# Reshaping a minibinder against a bacterial peptide chain release factor domain protein

The target is a bacterial prokaryotic-type class I peptide chain release factors domain-containing protein.

Target sequence: MSDSPASALDPLALSDAALLAQCEVDTYRASGPGGQKRNKTESAVRLRHLPSGLSATATDSRSQHENRARALRRLRWEIAARRRRELTLEDYAPPEALRALLPGGAGVGRKSAEYAIAISHLLDLFVAEQCAVSATAQRLGISSGALSKLLLAEPWVARAVGELRAARGLRALR

Starting minibinder: EEEEEEEEEILEEFLEGFSLRERIAIMILRIPATIRDYRANSGSESPARRAKALRRLRRYRRILRKLKRRLRAEEAAQ

The two are predicted to dock like this:
């Protein structure tokens, strides 16, 4: 980690256990999606992240351990999508975490914690550029088309982008 | 009875793979949430709901005490 003290404050940089230690956790049996009934091994994990007030739930698997992982991933998505940090655009350089996601970078798996971190930085810049695709792409040194692909790559990211643009009276991307 | 055993199995499965320190850190926050639920049912028209909240609180406190004892034993053996 290039800057340890800053990472200690960022919930997206926390390990699974450390992030869970900031959450109220509910574990229970539940009916599965699509009308599956109570009785059978459907599990549920609900997390409420106390510092942010954001929540996530997973009921997709019979395994509590698997739903733990899914709920944590979804919680990181919520934090990345909804927490905005102010940026100074003067002398802006994308953080290494974001550069890994950009064309020419090492790549970032879409289910990884690193992806949520990269998207968090991308959306912070996007908001700082008034949610304008061309200005943001120019700042990152990539084409507007490449940026649009990143902003629309995952349903949860596309939803966040749409909400941010709608709040500013801008047309939806594609 | 059966519900209580099921809840313990669910929690144990949830905590799989974490160290004792990690499990303790995660379990600590369940106590305040359970106290809040107990207080929300204080004076409740349903004594059963209040009793259920109290049983849950006692269960979580017991689990946390066991984890802390295990951690102290491990640290003493080092």
């Amino acid at each position: 980690m290039s800057d340890s003290p800053a990472s200690a404050l960022d919930p997206l940089a926390l390990s699974d256990a450390a992030l869970l230690a900031q959450c109220e956790v509910d574990t229970y049996r539940a009916s599965g999606p699509g009308g599956q009934k109570r009785n059978k091994t459907e599990s549920a994990v609900r997390l409420r992240h106390l510092p942010s007030g954001l929540s996530a739930t997973a009921t997709d698997s019979r395994s509590q351990h698997e739903n733990r992982a899914r709920a944590l991933r979804r919680l990181r998505w919520e934090i990345a999508a909804r927490r905005r940090r102010e940026l100074t655009l003067e002398d802006y350089a994308p953080p290494e975490a974001l550069r890994a996601l950009l064309p020419g970078g090492a790549g970032v798996g879409r289910k990884s914690a690193e992806y949520a971190i990269a998207i968090s930085h991308l959306l912070d810049l996007f908001v700082a550029e008034q949610c304008a695709v061309s200005a943001t792409a120019q700042r990152l040194g990539i084409s507007s088309g490449a940026l649009s692909k990143l902003l629309l790559a995952e349903p949860w990211v596309a939803r966040a982008v749409g909400e941010l643009r709608a709040a500013r009276g801008l047309r939806a991307l594609r | 009875e059966e519900e209580e055993e099921e809840e313990e199995e669910i929690l144990e499965e949830f905590l799989e793979g974490f160290s004792l320190r990690e499990r303790i850190a995660i379990m600590i926050l369940r106590i305040p949430a359970t106290i809040r639920d107990y207080r929300a049912n204080s004076g409740s028209e349903s004594p059963a709901r209040r009793a259920k909240a109290l049983r849950r609180l006692r269960r979580y406190r017991r689990i946390l005490r066991k984890l802390k004892r295990r951690l102290r034993a491990e640290e003493a053996a080092q």

Every structure and binding effect described here was computed, and none was measured.

## 1. F14Y and D37H

The F14Y/D37H variant was predicted to be a far worse binder than the starting design, which remained the template. Binder loop residue Phe14 had nestled among target Leu20, Val25, Thr27, Val45 and Arg68, while Asp37, in the binder's first helix, had no stable partner. The variant could not be placed reliably. A hydroxyl may be costly in that largely nonpolar pocket, although neither swap was tested alone.

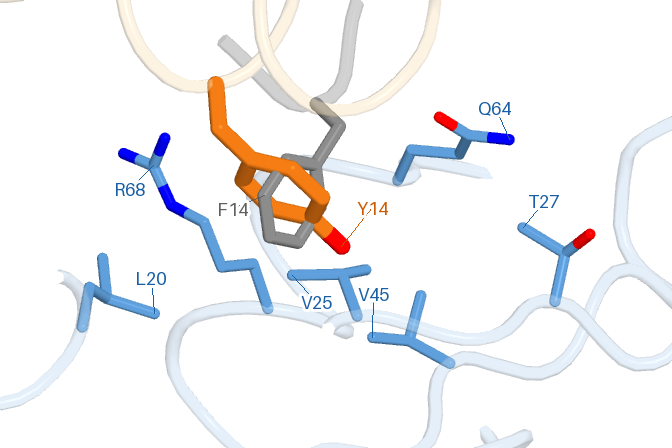
F14Y beside target Leu20, Val25, Thr27, Val45 and Arg68, with the old side chain gray, the new one orange and target residues blue. Dashes in these pictures mark polar contacts in a single prediction; the text counts only contacts that most of the models share.

## 2. I26M and R36Y

When I26M and R36Y entered the template's first helix, predicted binding declined sharply, and both were dropped. Binder Ile26 had rested on target Leu20, and binder Arg36 had formed a salt bridge with target Glu24. Tyrosine cannot supply that charge and methionine is floppier than isoleucine, but no trustworthy pose emerged to show which mattered.

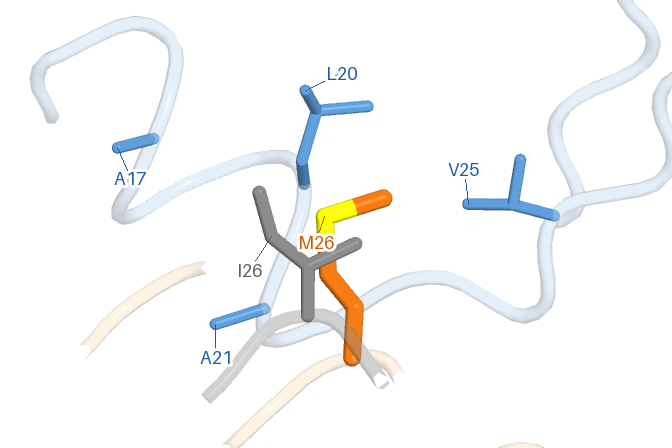
I26M, overlaid on the earlier pose, with target Ala17, Leu20, Ala21 and Val25.

## 3. F18M and E22H

With F18M and E22H, modelled binding deteriorated badly, so the template stood. The binder's Phe18 loop residue had covered target Asp16, Ala17, Leu20 and Arg68, with helical Glu22 also touching that alanine. The variant's position was uncertain, perhaps because methionine lacks the broad, flat face of a ring.

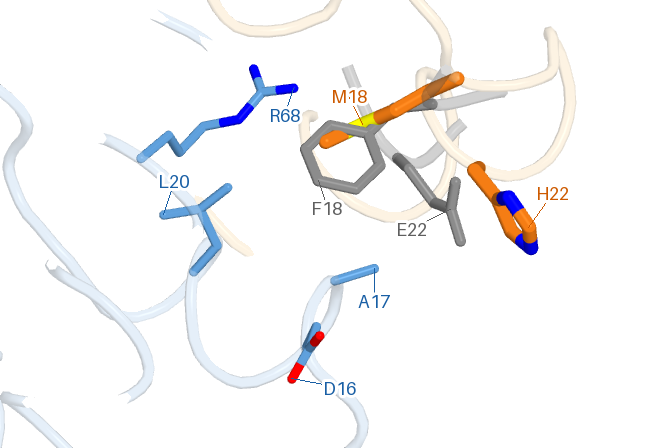
F18M and E22H with target Asp16, Ala17, Leu20 and Arg68.

## 4. E16W and F18L

The loop swaps E16W and F18L were computed to make the design bind much worse, and were discarded. Binder Glu16 had hydrogen-bonded through its backbone to target Arg68. Again no dependable pose was found. Leucine kept position 18 hydrophobic, so shape may matter there too, though the bulky tryptophan could equally have been responsible.

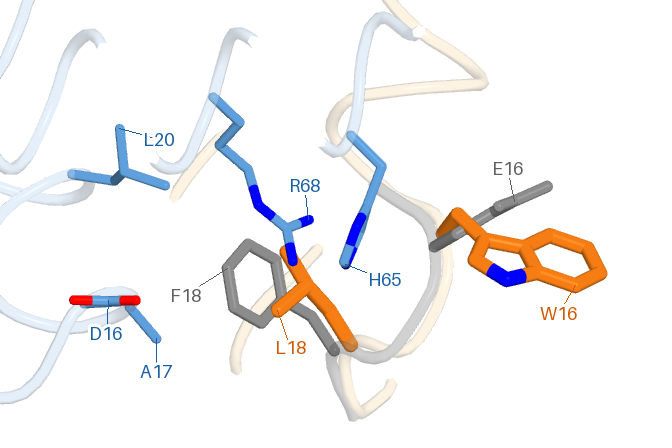
F18L and E16W, overlaid on the earlier pose, with target Asp16, Ala17, Leu20, His65 and Arg68.

## 5. L11A, R30M and R56K

The L11A/R30M/R56K variant showed improved predicted binding and became the template. The binder settled into a different pose. In its loop, Leu11 had only grazed target Thr27, whereas Ala11 made a backbone hydrogen bond to target Gln64. Binder Met30 still lay against target Val25 but gave up the arginine's hydrogen bond to that residue's backbone. Lys56, in the binder's second helix, now supplied such a bond and paired with target Asp26, where Arg56 had been idle.

Binder Ile10 lost its hold on target Thr27 through Arg29, but the binder's N-terminal strand engaged: Glu6 bonded backbone to backbone with target Arg29, and Glu5 met target Tyr28 and Arg46. This rearrangement plausibly drove the gain, which cannot be credited to one swap.

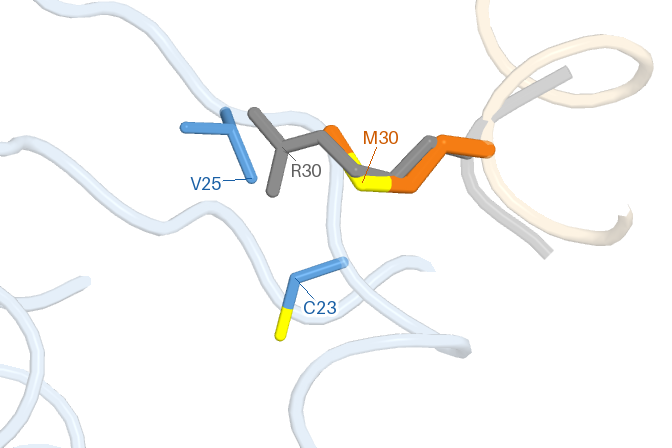
R30M with target Cys23 and Val25, the old binder overlaid on the new pose.

## 6. I10M and D37R

Built from the new template, the I10M/D37R variant was predicted to be much the weaker binder and was set aside. Binder Met10 leaned on target Gln64, which Ile10 had only brushed. Binder Arg37 removed a like-charge approach between Asp37 and target Glu24, yet found no lasting partner. The pose moved and the strand contacts of binder Glu5 and Glu6 vanished, probably outweighing any electrostatic relief.

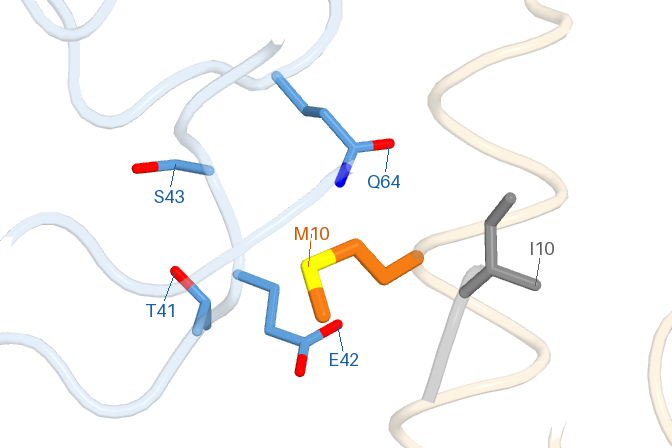
I10M with target Thr41, Glu42, Ser43 and Gln64, the old binder overlaid on the new pose.

## 7. E7Q and R62E

The E7Q/R62E variant was a better binder than the template in the predictions, and replaced it. Position 7 of the binder's strand only skimmed target Thr27 and Tyr28 with either side chain, and position 62, in the second helix, made no persistent target contact before or after. The contacts do not explain this gain.

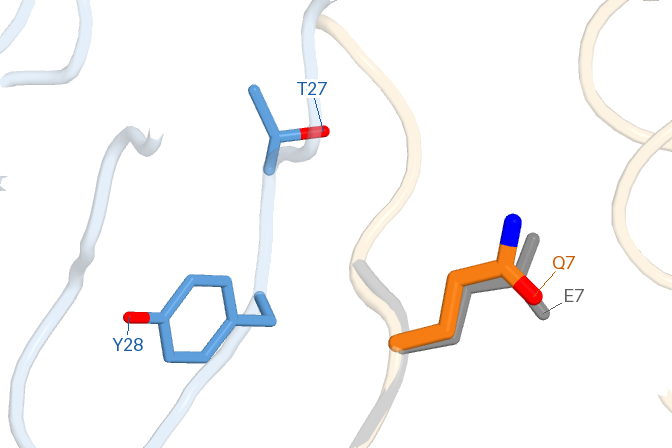
E7Q with target Thr27 and Tyr28.

## 8. E2L, E4D and L15F

When E2L, E4D and L15F were introduced, predicted binding held about steady, and the template was kept. Shortening binder Glu4 to aspartate cost a salt bridge with target Lys40. Binder position 2 stayed unengaged, and position 15 only grazed target Arg68 either way. Elsewhere, binder Glu8 gained contact with target Thr27, while binder Arg49 came near the like charge of target Arg48. These effects may have been small or may have cancelled.

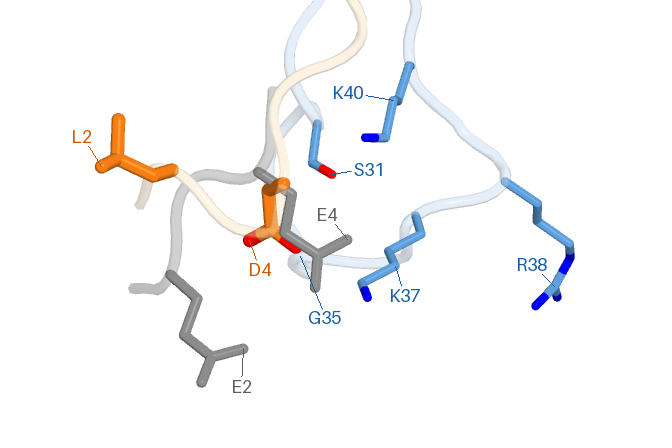
E4D and E2L with target Ser31, Gly35, Lys37, Arg38 and Lys40.

## 9. T34N and K56R

With T34N and K56R, modelled binding improved, and both were carried forward. In the binder's first helix, Thr34 had lacked a stable partner, but the longer Asn34 hydrogen-bonded to the backbone of target Cys23. Restored binder Arg56 kept the lysine's bonds to target Glu24 and the Val25 backbone, trading its Asp26 contacts for a closer fit against Glu24.

Binder Glu4 also paired its backbone with target Ser31, and binder Ile10 and Ile26 gained contacts with target Val25 and Ala21, respectively. An amide suits the exposed backbone of a strand edge, though the two swaps shared the credit.

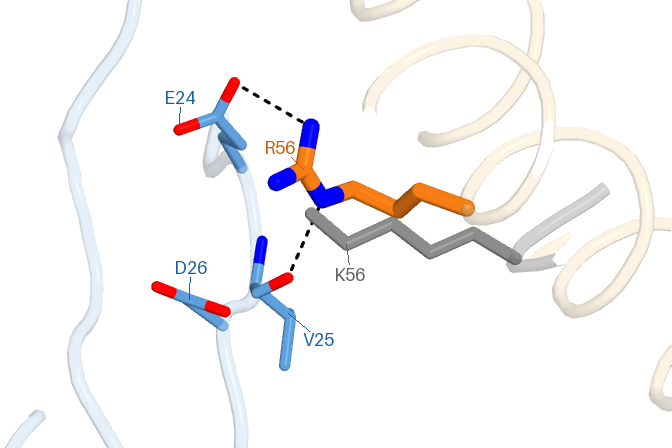
K56R with target Glu24, Val25 and Asp26.

## 10. N34T and D37Y

N34T and D37Y made the design bind far worse in the calculation, and neither was kept. Returning binder position 34 to threonine removed the bond to target Cys23. Binder Asp37, despite lying near target Glu24, had by now formed a salt bridge with target Arg48 and touched Leu50; tyrosine retained only the leucine contact. Binder Ile26 and Met30 also lost touch with target Ala21 and Leu20, respectively, suggesting that the helix had loosened.

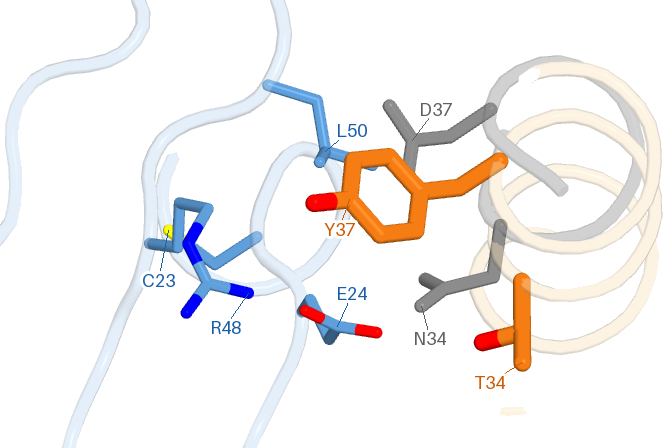
D37Y and N34T with target Cys23, Glu24, Arg48 and Leu50.

## 11. E8D, A33L and N34K

The E8D/A33L/N34K variant showed greatly reduced predicted binding, leaving the template in place. Binder Asp8 kept its backbone pairing with target Thr27 but no longer lay across Tyr28 and Arg29, perhaps being too short. Binder Leu33 reached target Leu50, which alanine had hardly touched, and binder Lys34 bonded to the backbone of target Val25 instead of Cys23.

Binder Gln7 gained contact with target Tyr28 but lost its bond to Thr27, and binder Glu13 lost its bonds to target His65. The new contacts apparently did not repay these losses.

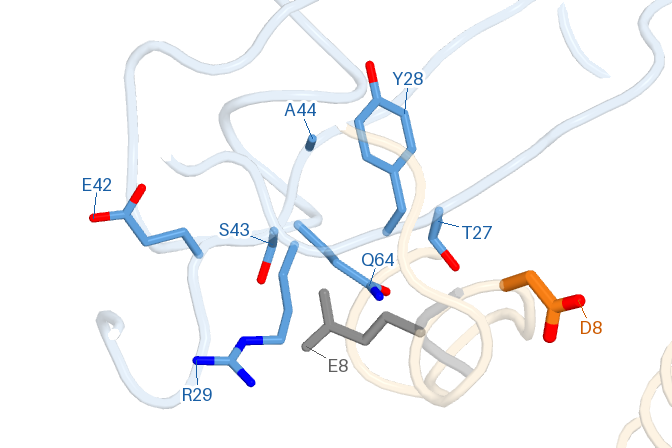
E8D with target Thr27, Tyr28, Arg29 and Gln64.

## 12. E6D and N34E

The E6D/N34E variant, also built from the step 9 template, was predicted to be far weaker and went no further. No credible pose emerged. Binder Glu6 had paired with the backbone of target Arg29, and aspartate is a poorer strand former. At binder position 34, glutamate cannot donate a hydrogen bond as asparagine can, and might repel target Glu24. Either swap could have hurt.

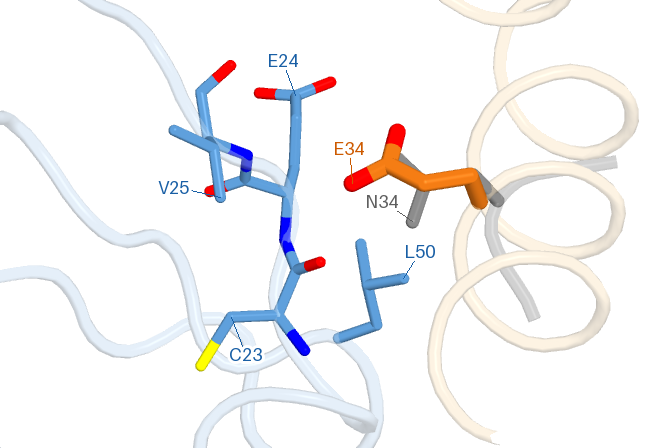
N34E, overlaid on the earlier pose, with target Cys23, Glu24, Val25 and Leu50.

## 13. A11M and F18Y

The A11M/F18Y variant was computed to be a much worse binder, so the template survived. Its placement was unreliable. Methionine might have crowded the binder loop where Ala11 bonded to target Gln64. Tyrosine preserved the ring at binder position 18 but added a hydroxyl, which may fit poorly in the site around target Ala17 and Leu20.

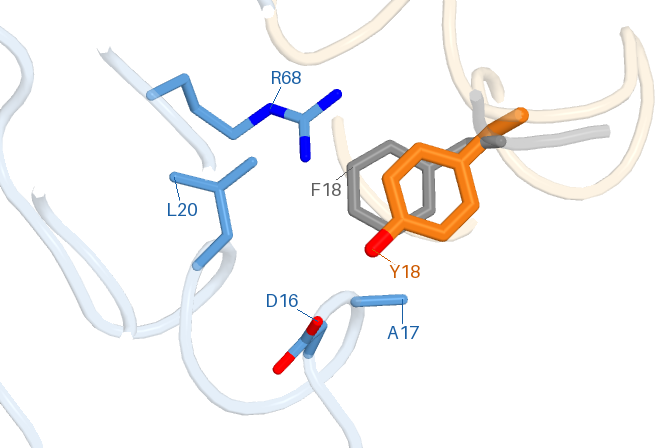
F18Y, overlaid on the earlier pose, with target Asp16, Ala17, Leu20 and Arg68.

## 14. F14W, I26L and Y60Q

When F14W, I26L and Y60Q were introduced, predicted binding fell steeply, and all were rejected. Binder Phe14 had filled its pocket, Ile26 had covered target Ala17, Leu20 and Ala21, and Tyr60, in the second helix, had bonded to the backbone of target Val25. Tryptophan, like tyrosine earlier, may have been too large, but three contacts were altered together and the resulting pose was too uncertain to interpret.

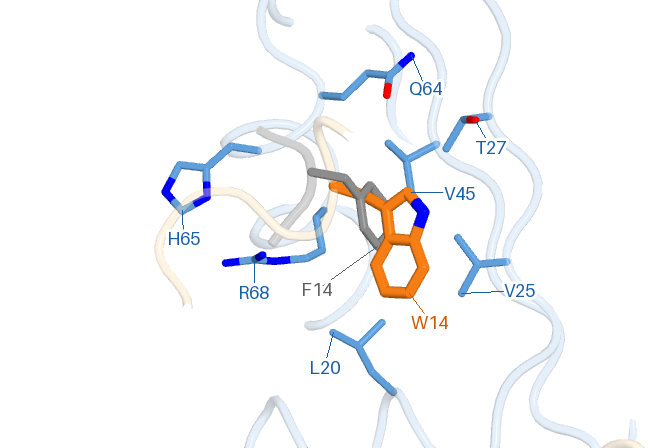
F14W with target Leu20, Val25, Thr27, Val45 and Arg68.

## 15. I10M and M30Q

With I10M and M30Q, modelled binding deteriorated, and the template was retained. Binder Met10 touched target Val25 just as isoleucine had. Binder Gln30 gained hydrogen bonds to the backbones of target Cys23 and Val25, but surrendered the methionine's contacts with Leu20 and Ala21. Despite some new contacts elsewhere, binder Gln7 and Glu13 lost bonds to the backbones of target Thr27 and His65, respectively. Nonpolar coverage may be worth more at position 30 than extra hydrogen bonds, although I10M could have contributed.

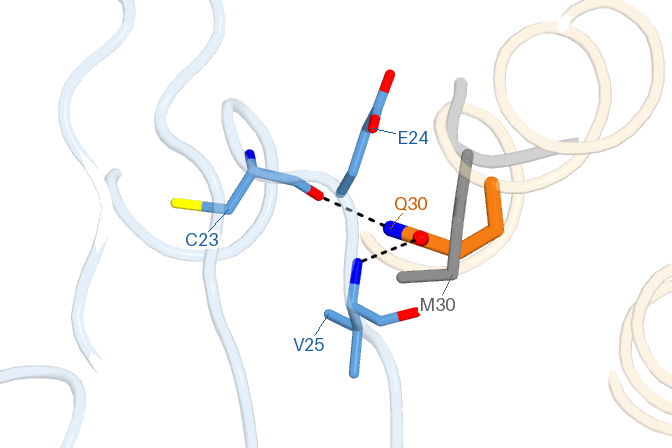
M30Q with target Cys23, Glu24 and Val25, the old binder overlaid on the new pose.

## 16. E5D, E16K and R56I

E5D, E16K and R56I were predicted to make the design bind far worse, and were not adopted. Binder Asp5 lost the glutamate's contacts with target Tyr28 and Arg46. Binder Lys16 still touched target His65 and Arg68 but no longer hydrogen-bonded to the histidine. Binder Ile56, short and uncharged, held neither target Glu24 nor Val25. The pose shifted and the strand bonds of binder Glu4, Glu6 and Gln7 disappeared, probably because several anchors went at once.

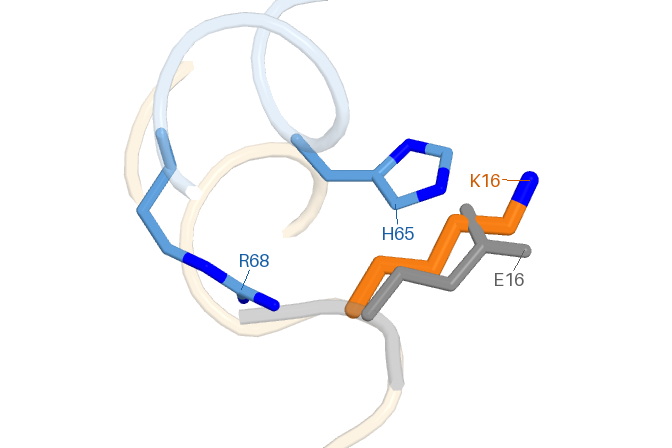
E16K with target His65 and Arg68.

## What this target wants

The best design came from step 9. It carried the net swaps E7Q, L11A, R30M, T34N and R62E, and was predicted to bind far better than the start, with a confidently modelled interface.

Final minibinder: EEEEEEQEEIAEEFLEGFSLRERIAIMILMIPANIRDYRANSGSESPARRAKALRRLRRYREILRKLKRRLRAEEAAQ

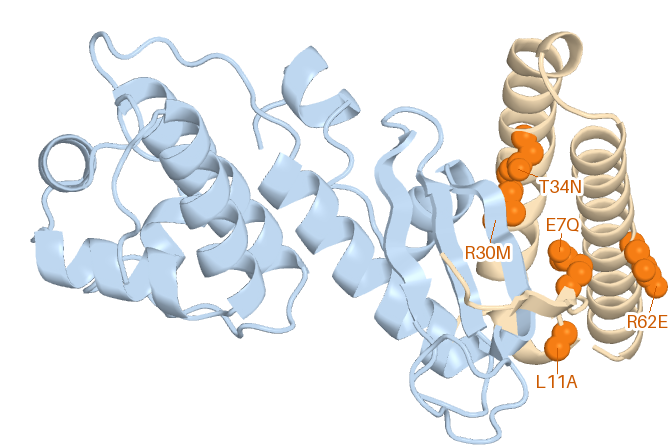
The whole final complex, with the target pale blue, the binder pale orange and side chains that differ from the start as orange spheres.

The predictions favor a hydrophobic center: binder Phe14 and Phe18 around target Leu20 and Arg68, with Ile26 and Met30 covering target Leu20 and Ala21. Every variant replacing either phenylalanine or Ile26 lost its reliable pose, though always alongside other swaps.

They also favor satisfying the target's exposed strand backbone. Binder residues 4 to 8 ran along target Thr27 to Ser31, with the long glutamates at 5 and 8 reaching across target Tyr28. Binder Asn34, Tyr60 and a basic residue at 56 bonded to the backbones of target Cys23 and Val25. Around these, the models favor a small residue at binder position 11, glutamates at 13 and 16 beside target His65, and Asp37 facing target Arg48.

The predictions argue against resizing the phenylalanines, shortening the glutamates at 5, 6 and 8, making position 30 polar, or replacing Asn34 or Asp37. Because no swap was tested alone, these preferences remain inferences, and a local gain was best judged by whether the rest of the modelled interface held.